# Designing a minibinder against Cas2

The target is the CRISPR-associated protein Cas2 from Rhizobiaceae.

Target sequence: MPPFILTFELVKKESAPLYRPLFRDLMRHGAHKYQLSCWLVNVANTAAEVHDYYQRFLLENDRLMVSELTHNHKHERYHKDTDSWIEANPPFR

Starting binder sequence: SLEEKIEKLLEVLKKYEGVPGVDELVKLVKKAKTEEEKEEALDLLILFAANLKLWINSGGKDADEFKKSFKENIEANKDFFGDFGKEAIELLFQ

Computed backbone of the complex, before any changes:
Amino acid sequence: MPPFILTFELVKKESAPLYRPLFRDLMRHGAHKYQLSCWLVNVANTAAEVHDYYQRFLLENDRLMVSELTHNHKHERYHKDTDSWIEANPPFR
Amino acid sequence: SLEEKIEKLLEVLKKYEGVPGVDELVKLVKKAKTEEEKEEALDLLILFAANLKLWINSGGKDADEFKKSFKENIEANKDFFGDFGKEAIELLFQ
Repeated sequence: MPPFILTFELVKKESAPLYRPLFRDLMRHGAHKYQLSCWLVNVANTAAEVHDYYQRFLLENDRLMVSELTHNHKHERYHKDTDSWIEANPPFR
Repeated sequence: SLEEKIEKLLEVLKKYEGVPGVDELVKLVKKAKTEEEKEEALDLLILFAANLKLWINSGGKDADEFKKSFKENIEANKDFFGDFGKEAIELLFQ
């Protein structure tokens, strides 16, 4: 299962109750929040399928981008949990 | 079912009684009564189990590091919880 980056820009605060189903679903899929509005998720799907699935939790003017995380990435000294998450869910390519 | 998922994770956590916070988490989760409280209890269990898995995969050393890492993770997600979950999170770290 490849790791994906989900990034979104929400028209309301993340704490707004209407987004609770989004974040509950992400947490239950074992997704990892590494920045504000930036998550890593590991699923057996294409980026398009992941996008279309999570779009259902969003408002009309919310923005979402989904991209596969590859070995050709760099991150600097995020929380130790982010490093551990990527080690447990490594890129395919 | 929700109750079955909670019970299954509680059985798994019994194997980790010596890990910081396991006993208290088990007590707090069992206080959930309403359907939403049980949903939040399940969310807490999943979050703890995910953090525990990462710690074990890193060698399972330094229990203070586990406690710090779990605290930081759950604080990043605290706003997604209602009253039950927020109260449980506060009691877990006293």

All structures and binding outcomes here are computational predictions, and none has been measured.

## Round 1: Leu9Glu

The first replacement, Leu9Glu, fell in the binder's first helix, where leucine had no steady contact with the target. This variant was predicted to bind more strongly than the starting design and became the incumbent, the best design so far.

Glu9 formed a salt bridge with target Arg28. The pose also shifted: binder Glu39 left Arg28 for target Arg20 and Arg24, while binder Glu36 switched from Arg24 to Arg20. The added acid probably helped the binder meet this row of positive charges.

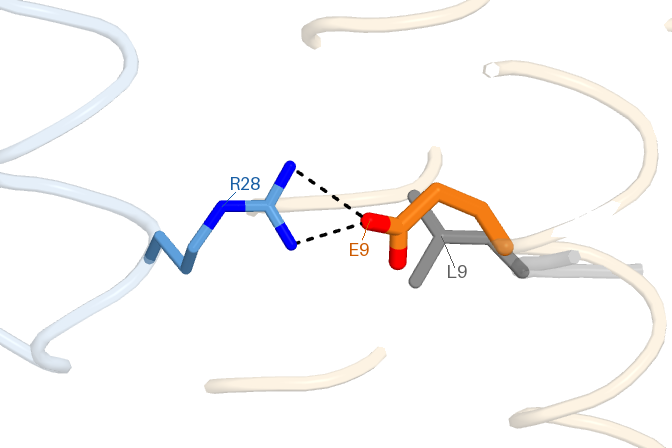
Leu9Glu beside target Arg28, with the old binder laid onto the new pose, the old side chain in gray, the new in orange and the target in blue. The close-ups each come from a single predicted structure, whose polar contacts are dashed; the text counts only contacts that most of the models share.

## Round 2: Asn57Lys

Asn57Lys changed a residue in the binder's third helix that had no regular partner on the target. Its predicted effect was to strengthen binding, and it was carried forward.

Lys57 made no steady contact in this model either, so the contacts did not explain the gain.

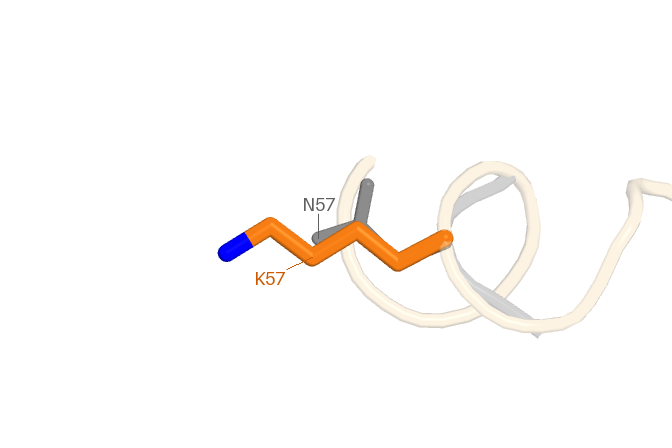
Asn57Lys, with the old binder laid onto the new pose and no target residue near enough to draw.

## Round 3: Lys68Tyr and Glu72Asp

Both replacements lay in the binder's fourth helix. Lys68 had no lasting target contact, while Glu72 rested against target Asp81, negative charge beside negative charge. With Lys68Tyr and Glu72Asp, the binder was expected to bind about as before, and the incumbent stayed.

Tyr68 found no partner. The shorter Asp72 no longer packed against Asp81 but remained close, so any repulsion probably persisted.

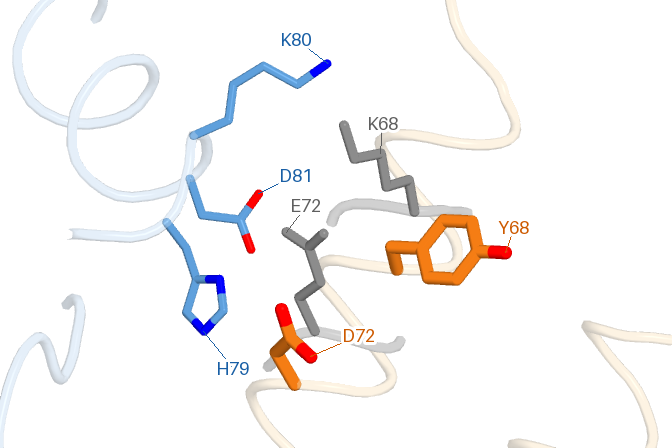
Glu72Asp and Lys68Tyr, shown with target His79, Lys80 and Asp81.

## Round 4: Lys68Arg and Asn77Leu

Lys68Arg altered the same non-contacting lysine, and Asn77Leu replaced an asparagine lying against target Phe23 and Trp39. The prediction was a far worse binder, and neither replacement was kept.

The variant could not be placed reliably on the target, leaving no contacts to interpret. Asn77 is the likelier suspect because it sat in the interface, but the two changes were not separated.

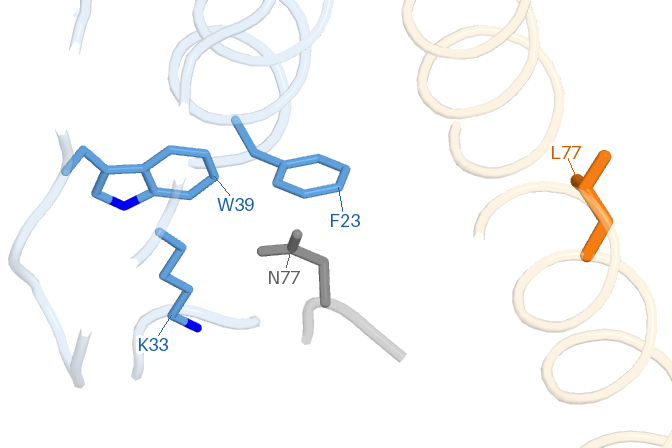
Asn77Leu near target Phe23, Lys33 and Trp39, with the variant laid onto the earlier design's pose.

## Round 5: Asp43Glu

Asp43, in the binder's third helix, formed salt bridges with target Arg20 and Arg24 and packed against Arg20, Phe23 and Met27. The Asp43Glu variant was predicted to be a much weaker binder than the incumbent and was discarded.

Glu43 kept the salt bridges but lost the packing with Phe23 and Met27. Binder Leu47 also lost Met27, although binder Asn77 and Phe80 gained it. The extra methylene probably disturbed a close fit: preserving charge was not enough.

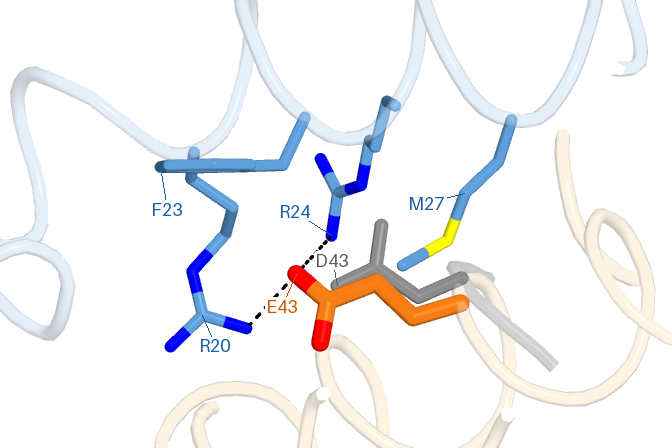
Asp43Glu among target Arg20, Phe23, Arg24 and Met27.

## Round 6: Asp43Glu and Ile46Val

Asp43Glu returned alongside Ile46Val, which shortened a third-helix side chain resting on target Arg24 and Arg28. The pair's computed effect was to weaken binding greatly, so the incumbent stood.

No dependable pose emerged. Since Asp43Glu had been so costly alone, this round said little about valine.

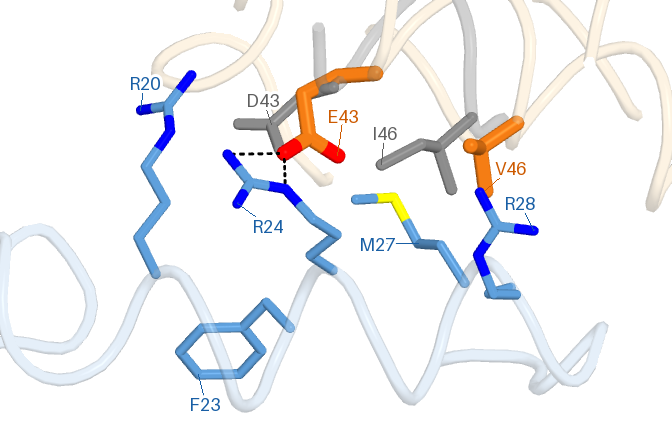
Asp43Glu and Ile46Val with target Arg20, Phe23, Arg24, Met27 and Arg28.

## Round 7: Leu42Ala and Glu72Lys

Leu42Ala trimmed a third-helix residue that leaned on target Arg24, and Glu72Lys reversed the charge beside target Asp81. The binder was now predicted to bind far less readily, and both were dropped.

Ala42 lost touch with the target, while Lys72 packed against target His79 without forming a salt bridge to Asp81. Binder Lys5 came near the like-charged target Arg24, and binder Glu36 lost its bridge to Arg20. Poorer contact around these arginines may have outweighed any relief at position 72.

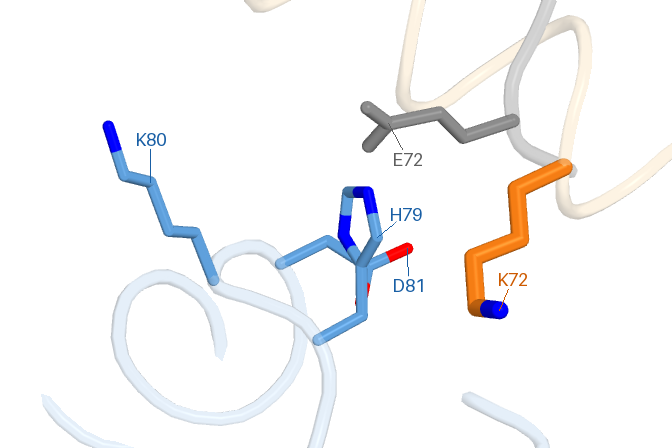
Glu72Lys near target His79, Lys80 and Asp81.

## Round 8: Leu42Met

Leu42Met put a flexible, similarly sized side chain in place of the leucine against target Arg24. The prediction was essentially no change in binding, and leucine stayed.

Met42 packed against the same arginine. Either residue could presumably cover the nonpolar stem of its side chain.

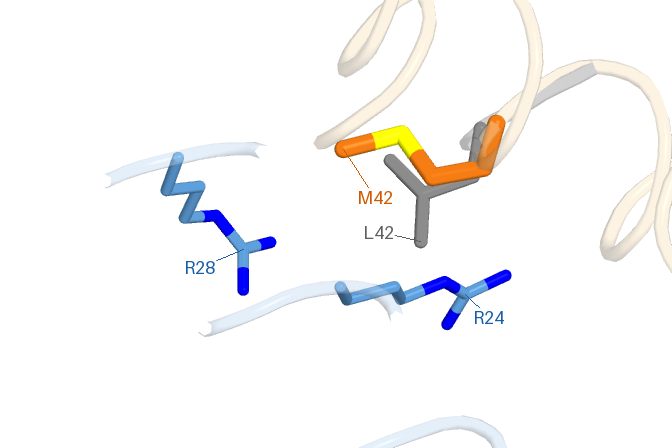
Leu42Met beside target Arg24 and Arg28.

## Round 9: Leu42Tyr and Ser58Lys

Leu42Tyr placed an aromatic ring at that Arg24 contact. Ser58Lys lengthened a residue farther along the third helix that had no steady target contact in the incumbent. This variant was modelled as a stronger binder and became the new incumbent.

Tyr42 retained the packing and added a hydrogen bond to target Arg28, while Lys58 reached target Ala88. Tyrosine plausibly suits neighboring arginines because it offers both a flat face and a hydroxyl group, but either replacement could have supplied the gain.

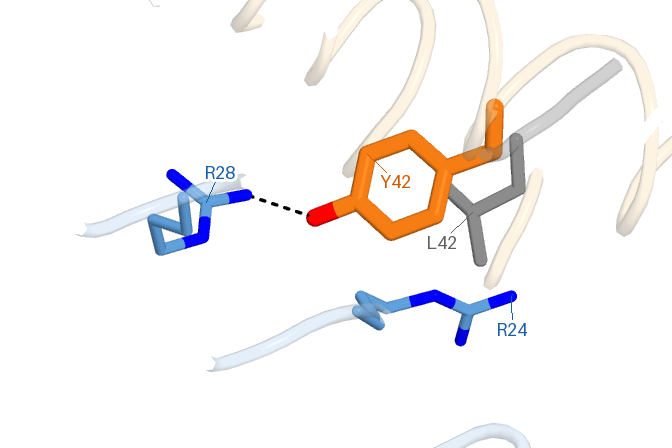
Leu42Tyr beside target Arg24 and Arg28.

## Round 10: Glu36Pro and Phe80Met

Glu36Pro replaced a third-helix acid paired with target Arg20. Phe80Met changed a fourth-helix residue that packed against target Arg20 and Phe23 and made a backbone hydrogen bond with Arg20. Their predicted effect was to strengthen binding, and both entered the incumbent.

Pro36 made no steady contact, but binder Glu39 took over the salt bridge to Arg20. Met80 kept phenylalanine's contacts and also reached target Met27. A flexible chain may fit this patch better, and proline may be comfortable near the start of a helix, though their contributions could not be separated.

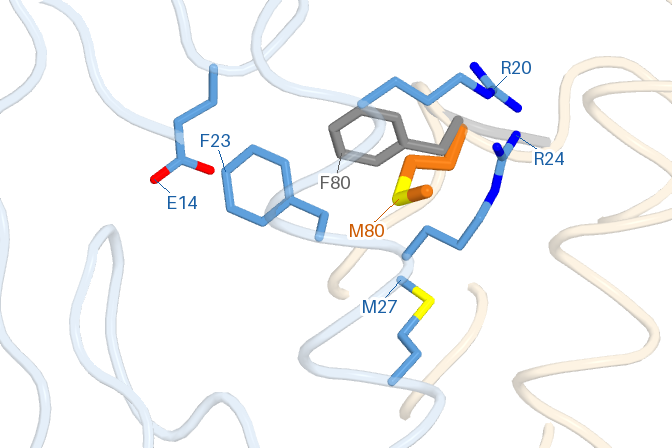
Phe80Met with target Glu14, Arg20, Phe23, Arg24 and Met27.

## Round 11: Leu54Gln and Met80Lys

Binder Leu54, in the third helix, only grazed target Trp85, Ala88 and Asn89, while Met80 lay against Arg20, Phe23 and Met27. Carrying Leu54Gln and Met80Lys, the binder was expected to bind far less readily, and the incumbent remained.

Lys80 formed a salt bridge with target Glu14 but lost Arg20 and Met27 and approached the positive target Lys33. Gln54 no longer brushed Trp85, and binder Lys57 lost hydrogen bonds it had by then acquired with target Ala88 and Asn89. Both sites may have preferred nonpolar side chains.

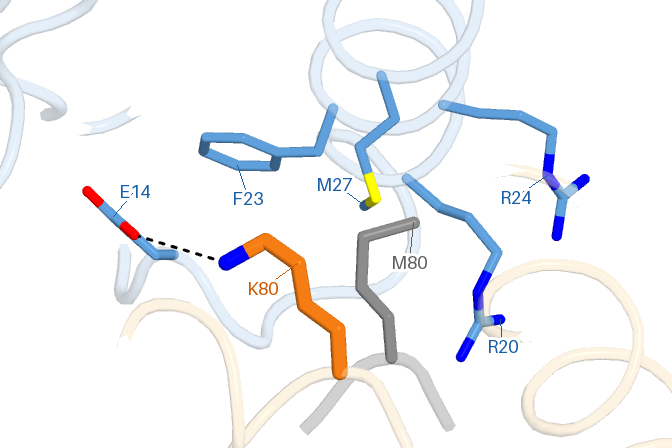
Met80Lys with target Glu14, Arg20, Phe23, Arg24 and Met27.

## Round 12: Ala50Gly

Ala50Gly removed a methyl group from the binder's third helix, where it lightly touched target Met27 and Gly30. The computed result was a worse binder, so alanine was retained.

Gly50 still skimmed those residues, and also target Arg28, but target Arg20 lost its salt bridge with binder Glu39 and its packing with binder Met80. Glycine tends to destabilize helices, which may explain effects so far from the replacement.

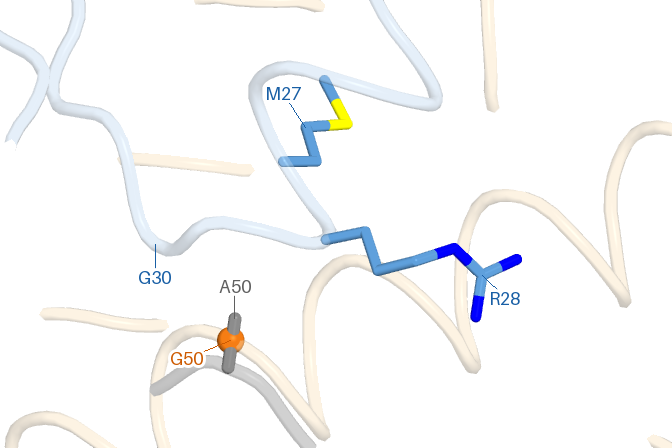
Ala50Gly near target Met27, Arg28 and Gly30.

## Round 13: Glu39Gln and Leu54Gln

Glu39Gln neutralized a third-helix acid bridging target Arg20 and Arg24, while Leu54Gln again altered the light contact near target Trp85. This variant was predicted to bind more weakly than the incumbent and was set aside.

Gln39 only brushed the arginines. Gln54 kept leucine's glancing contacts, but binder Lys58 lost a hydrogen bond to target Ser84. The missing salt bridges were a plausible cause, although Gln54 may have contributed.

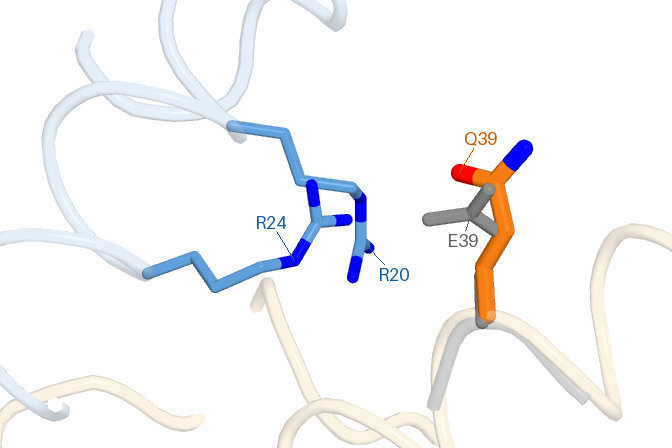
Glu39Gln beside target Arg20 and Arg24.

## Round 14: Glu39Phe and Ile46Val

Glu39Phe exchanged the same bridging acid for a ring, and Ile46Val shortened a side chain now nestled against target Arg24, Met27 and Arg28. Their modelled effect was to weaken binding severely, and neither was adopted.

Val46 kept isoleucine's partners, whereas Phe39 made only slight contact with the arginines. Binder Asn77 also lost target Trp39. As in the previous round, this suggested that position 39 needed its charge, without clearing valine of blame.

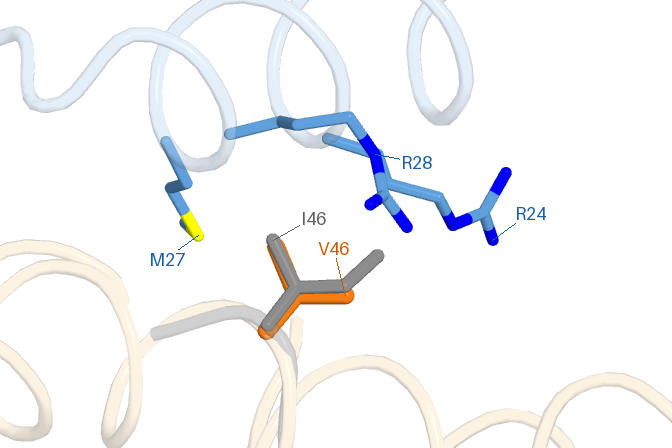
Ile46Val against target Arg24, Met27 and Arg28.

## Round 15: Asp79Leu and Met80Trp

Binder Asp79 touched target Ser15 in a loop, next to Met80 on the patch formed by target Arg20, Phe23 and Met27. With Asp79Leu and Met80Trp, the binder was predicted to bind less readily, so the incumbent held.

Leu79 added target Glu14, and Trp80 spread onto target Ser15 and Tyr19 but lost Met27. The links from binder Glu39 to Arg20, Ser69 to Asp81 and Asn77 to Trp39 also disappeared. The added bulk may have bought local contact at the expense of the wider fit.

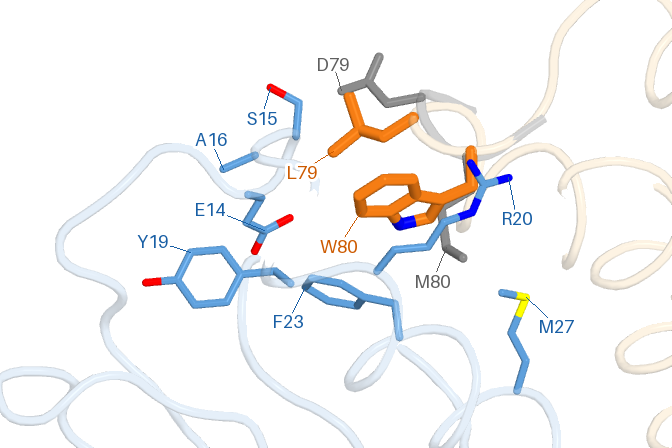
Met80Trp and Asp79Leu with target Glu14, Ser15, Tyr19, Arg20, Phe23 and Met27.

## Round 16: Ser69Arg and Met80Tyr

Ser69Arg enlarged a fourth-helix residue hydrogen-bonded to target Asp81, and Met80Tyr put a ring back at the Phe23 and Met27 patch. The prediction was a much worse binder, and the pair was rejected.

Arg69 packed against Asp81 without a salt bridge and hydrogen-bonded to target Ser84 instead. Tyr80 missed Met27, and binder Asn77 again lost target Trp39. Either larger side chain might have unseated the fourth helix.

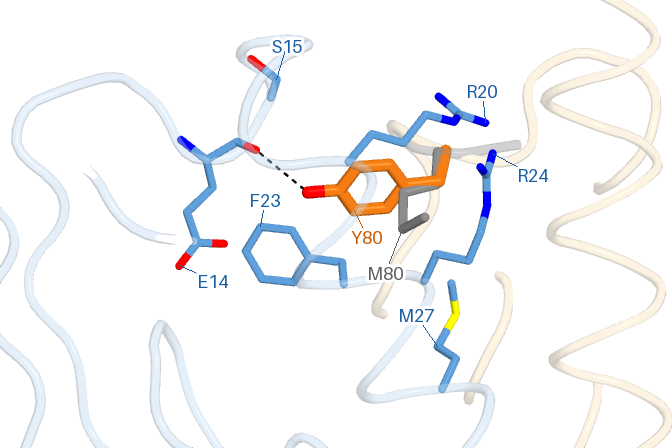
Met80Tyr with target Glu14, Ser15, Arg20, Phe23, Arg24 and Met27.

## Round 17: Leu54Val and Phe81Tyr

Leu54Val shortened the residue grazing target Trp85, Ala88 and Asn89. Phe81Tyr added a hydroxyl to a fourth-helix ring that packed against target Met27. The variant was computed to be a far weaker binder than the incumbent and went no further.

Val54 had no steady target contact, and Tyr81 only brushed Met27. Lost nonpolar packing probably mattered, and valine's poorer suitability for helices may have added to it.

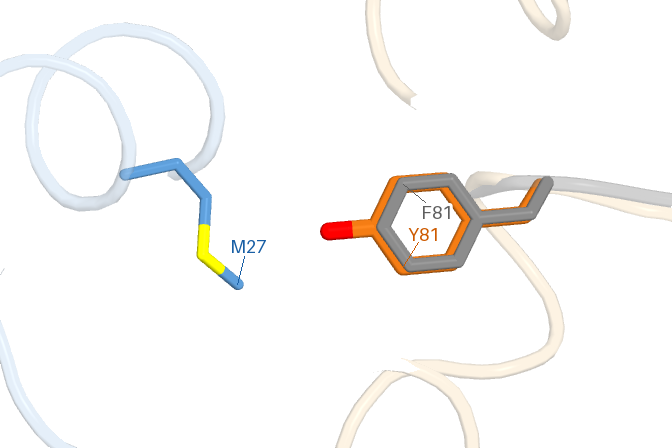
Phe81Tyr beside target Met27.

## Round 18: Met80Lys

Met80Lys was tried alone, replacing the methionine against target Arg20, Phe23 and Met27. Its predicted effect was to weaken binding, and methionine stayed.

Lys80 again paired with target Glu14 and kept Phe23 while losing Arg20 and Met27. The salt bridge apparently could not repay the lost packing and backbone hydrogen bond. The decline was smaller than in round 11, suggesting that Leu54Gln had added to the damage there.

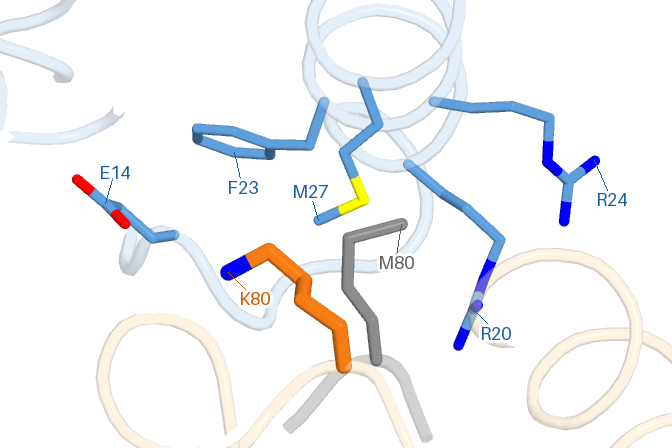
Met80Lys among target Glu14, Arg20, Phe23, Arg24 and Met27.

## Round 19: Lys57Gly

In the incumbent, Lys57 packed against target Ala88 and hydrogen-bonded to its backbone and to target Asn89. With Lys57Gly, the binder was expected to bind less readily, and lysine was kept.

Gly57 made no steady contact, and neighboring Lys58 lost target Ser84 and Ala88. Lysine's reach and its greater preference for helices probably both mattered, which would also fit its earlier advantage over asparagine.

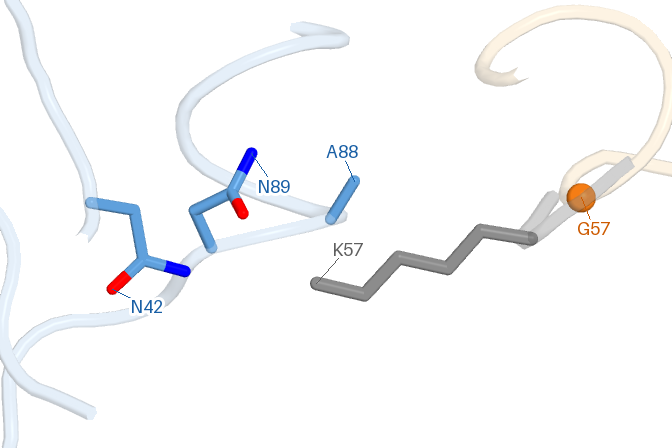
Lys57Gly near target Asn42, Ala88 and Asn89.

## The final design

The best design was the incumbent from round 10, carrying Leu9Glu, Glu36Pro, Leu42Tyr, Asn57Lys, Ser58Lys and Phe80Met. It was predicted to bind far better than the starting design, with a confidently modelled interface.

Final binder sequence: SLEEKIEKELEVLKKYEGVPGVDELVKLVKKAKTEPEKEEAYDLLILFAANLKLWIKKGGKDADEFKKSFKENIEANKDMFGDFGKEAIELLFQ

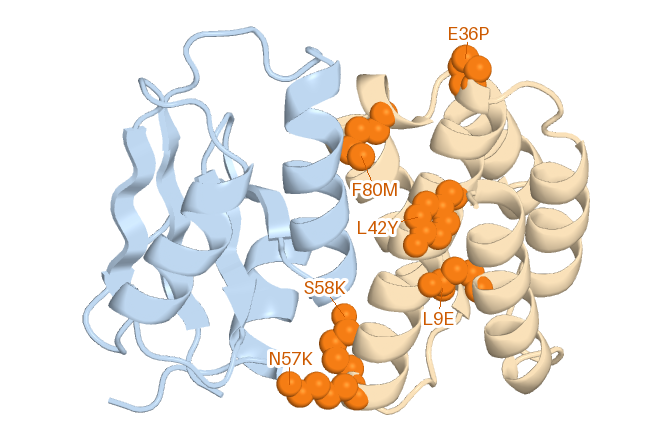
The final complex, with the target in pale blue, the binder in pale orange and side chains that differ from the start as orange spheres.

## What this target wants from a binder

The predictions favor acids facing the target's helical row of Arg20, Arg24 and Arg28, supplied by binder Glu9, Glu39 and Asp43. Length matters as well as charge, since position 43 preferred aspartate to glutamate. Binder Tyr42 and Ile46 complement these acids by packing against the arginines.

Around target Phe23 and Met27, the models favor well-fitted nonpolar side chains, with binder Ile46, Leu47, Met80 and Phe81 covering Met27, and Asn77 reaching Trp39. At the other end, they favor long Lys57 and Lys58 side chains that reach target Ser84, Ala88 and Asn89, with a small hydrogen-bonding Ser69 facing Asp81.

The predictions argue against glycine at binder positions 50 and 57 and lysine at 80. More tentatively, because these replacements came in pairs, they disfavor neutralizing Glu39, shrinking Leu42, replacing Leu54, Ser69, Asn77 or Phe81, and putting tryptophan or tyrosine at 80. Throughout, a new contact was no guarantee of better predicted binding, especially when established ones were lost.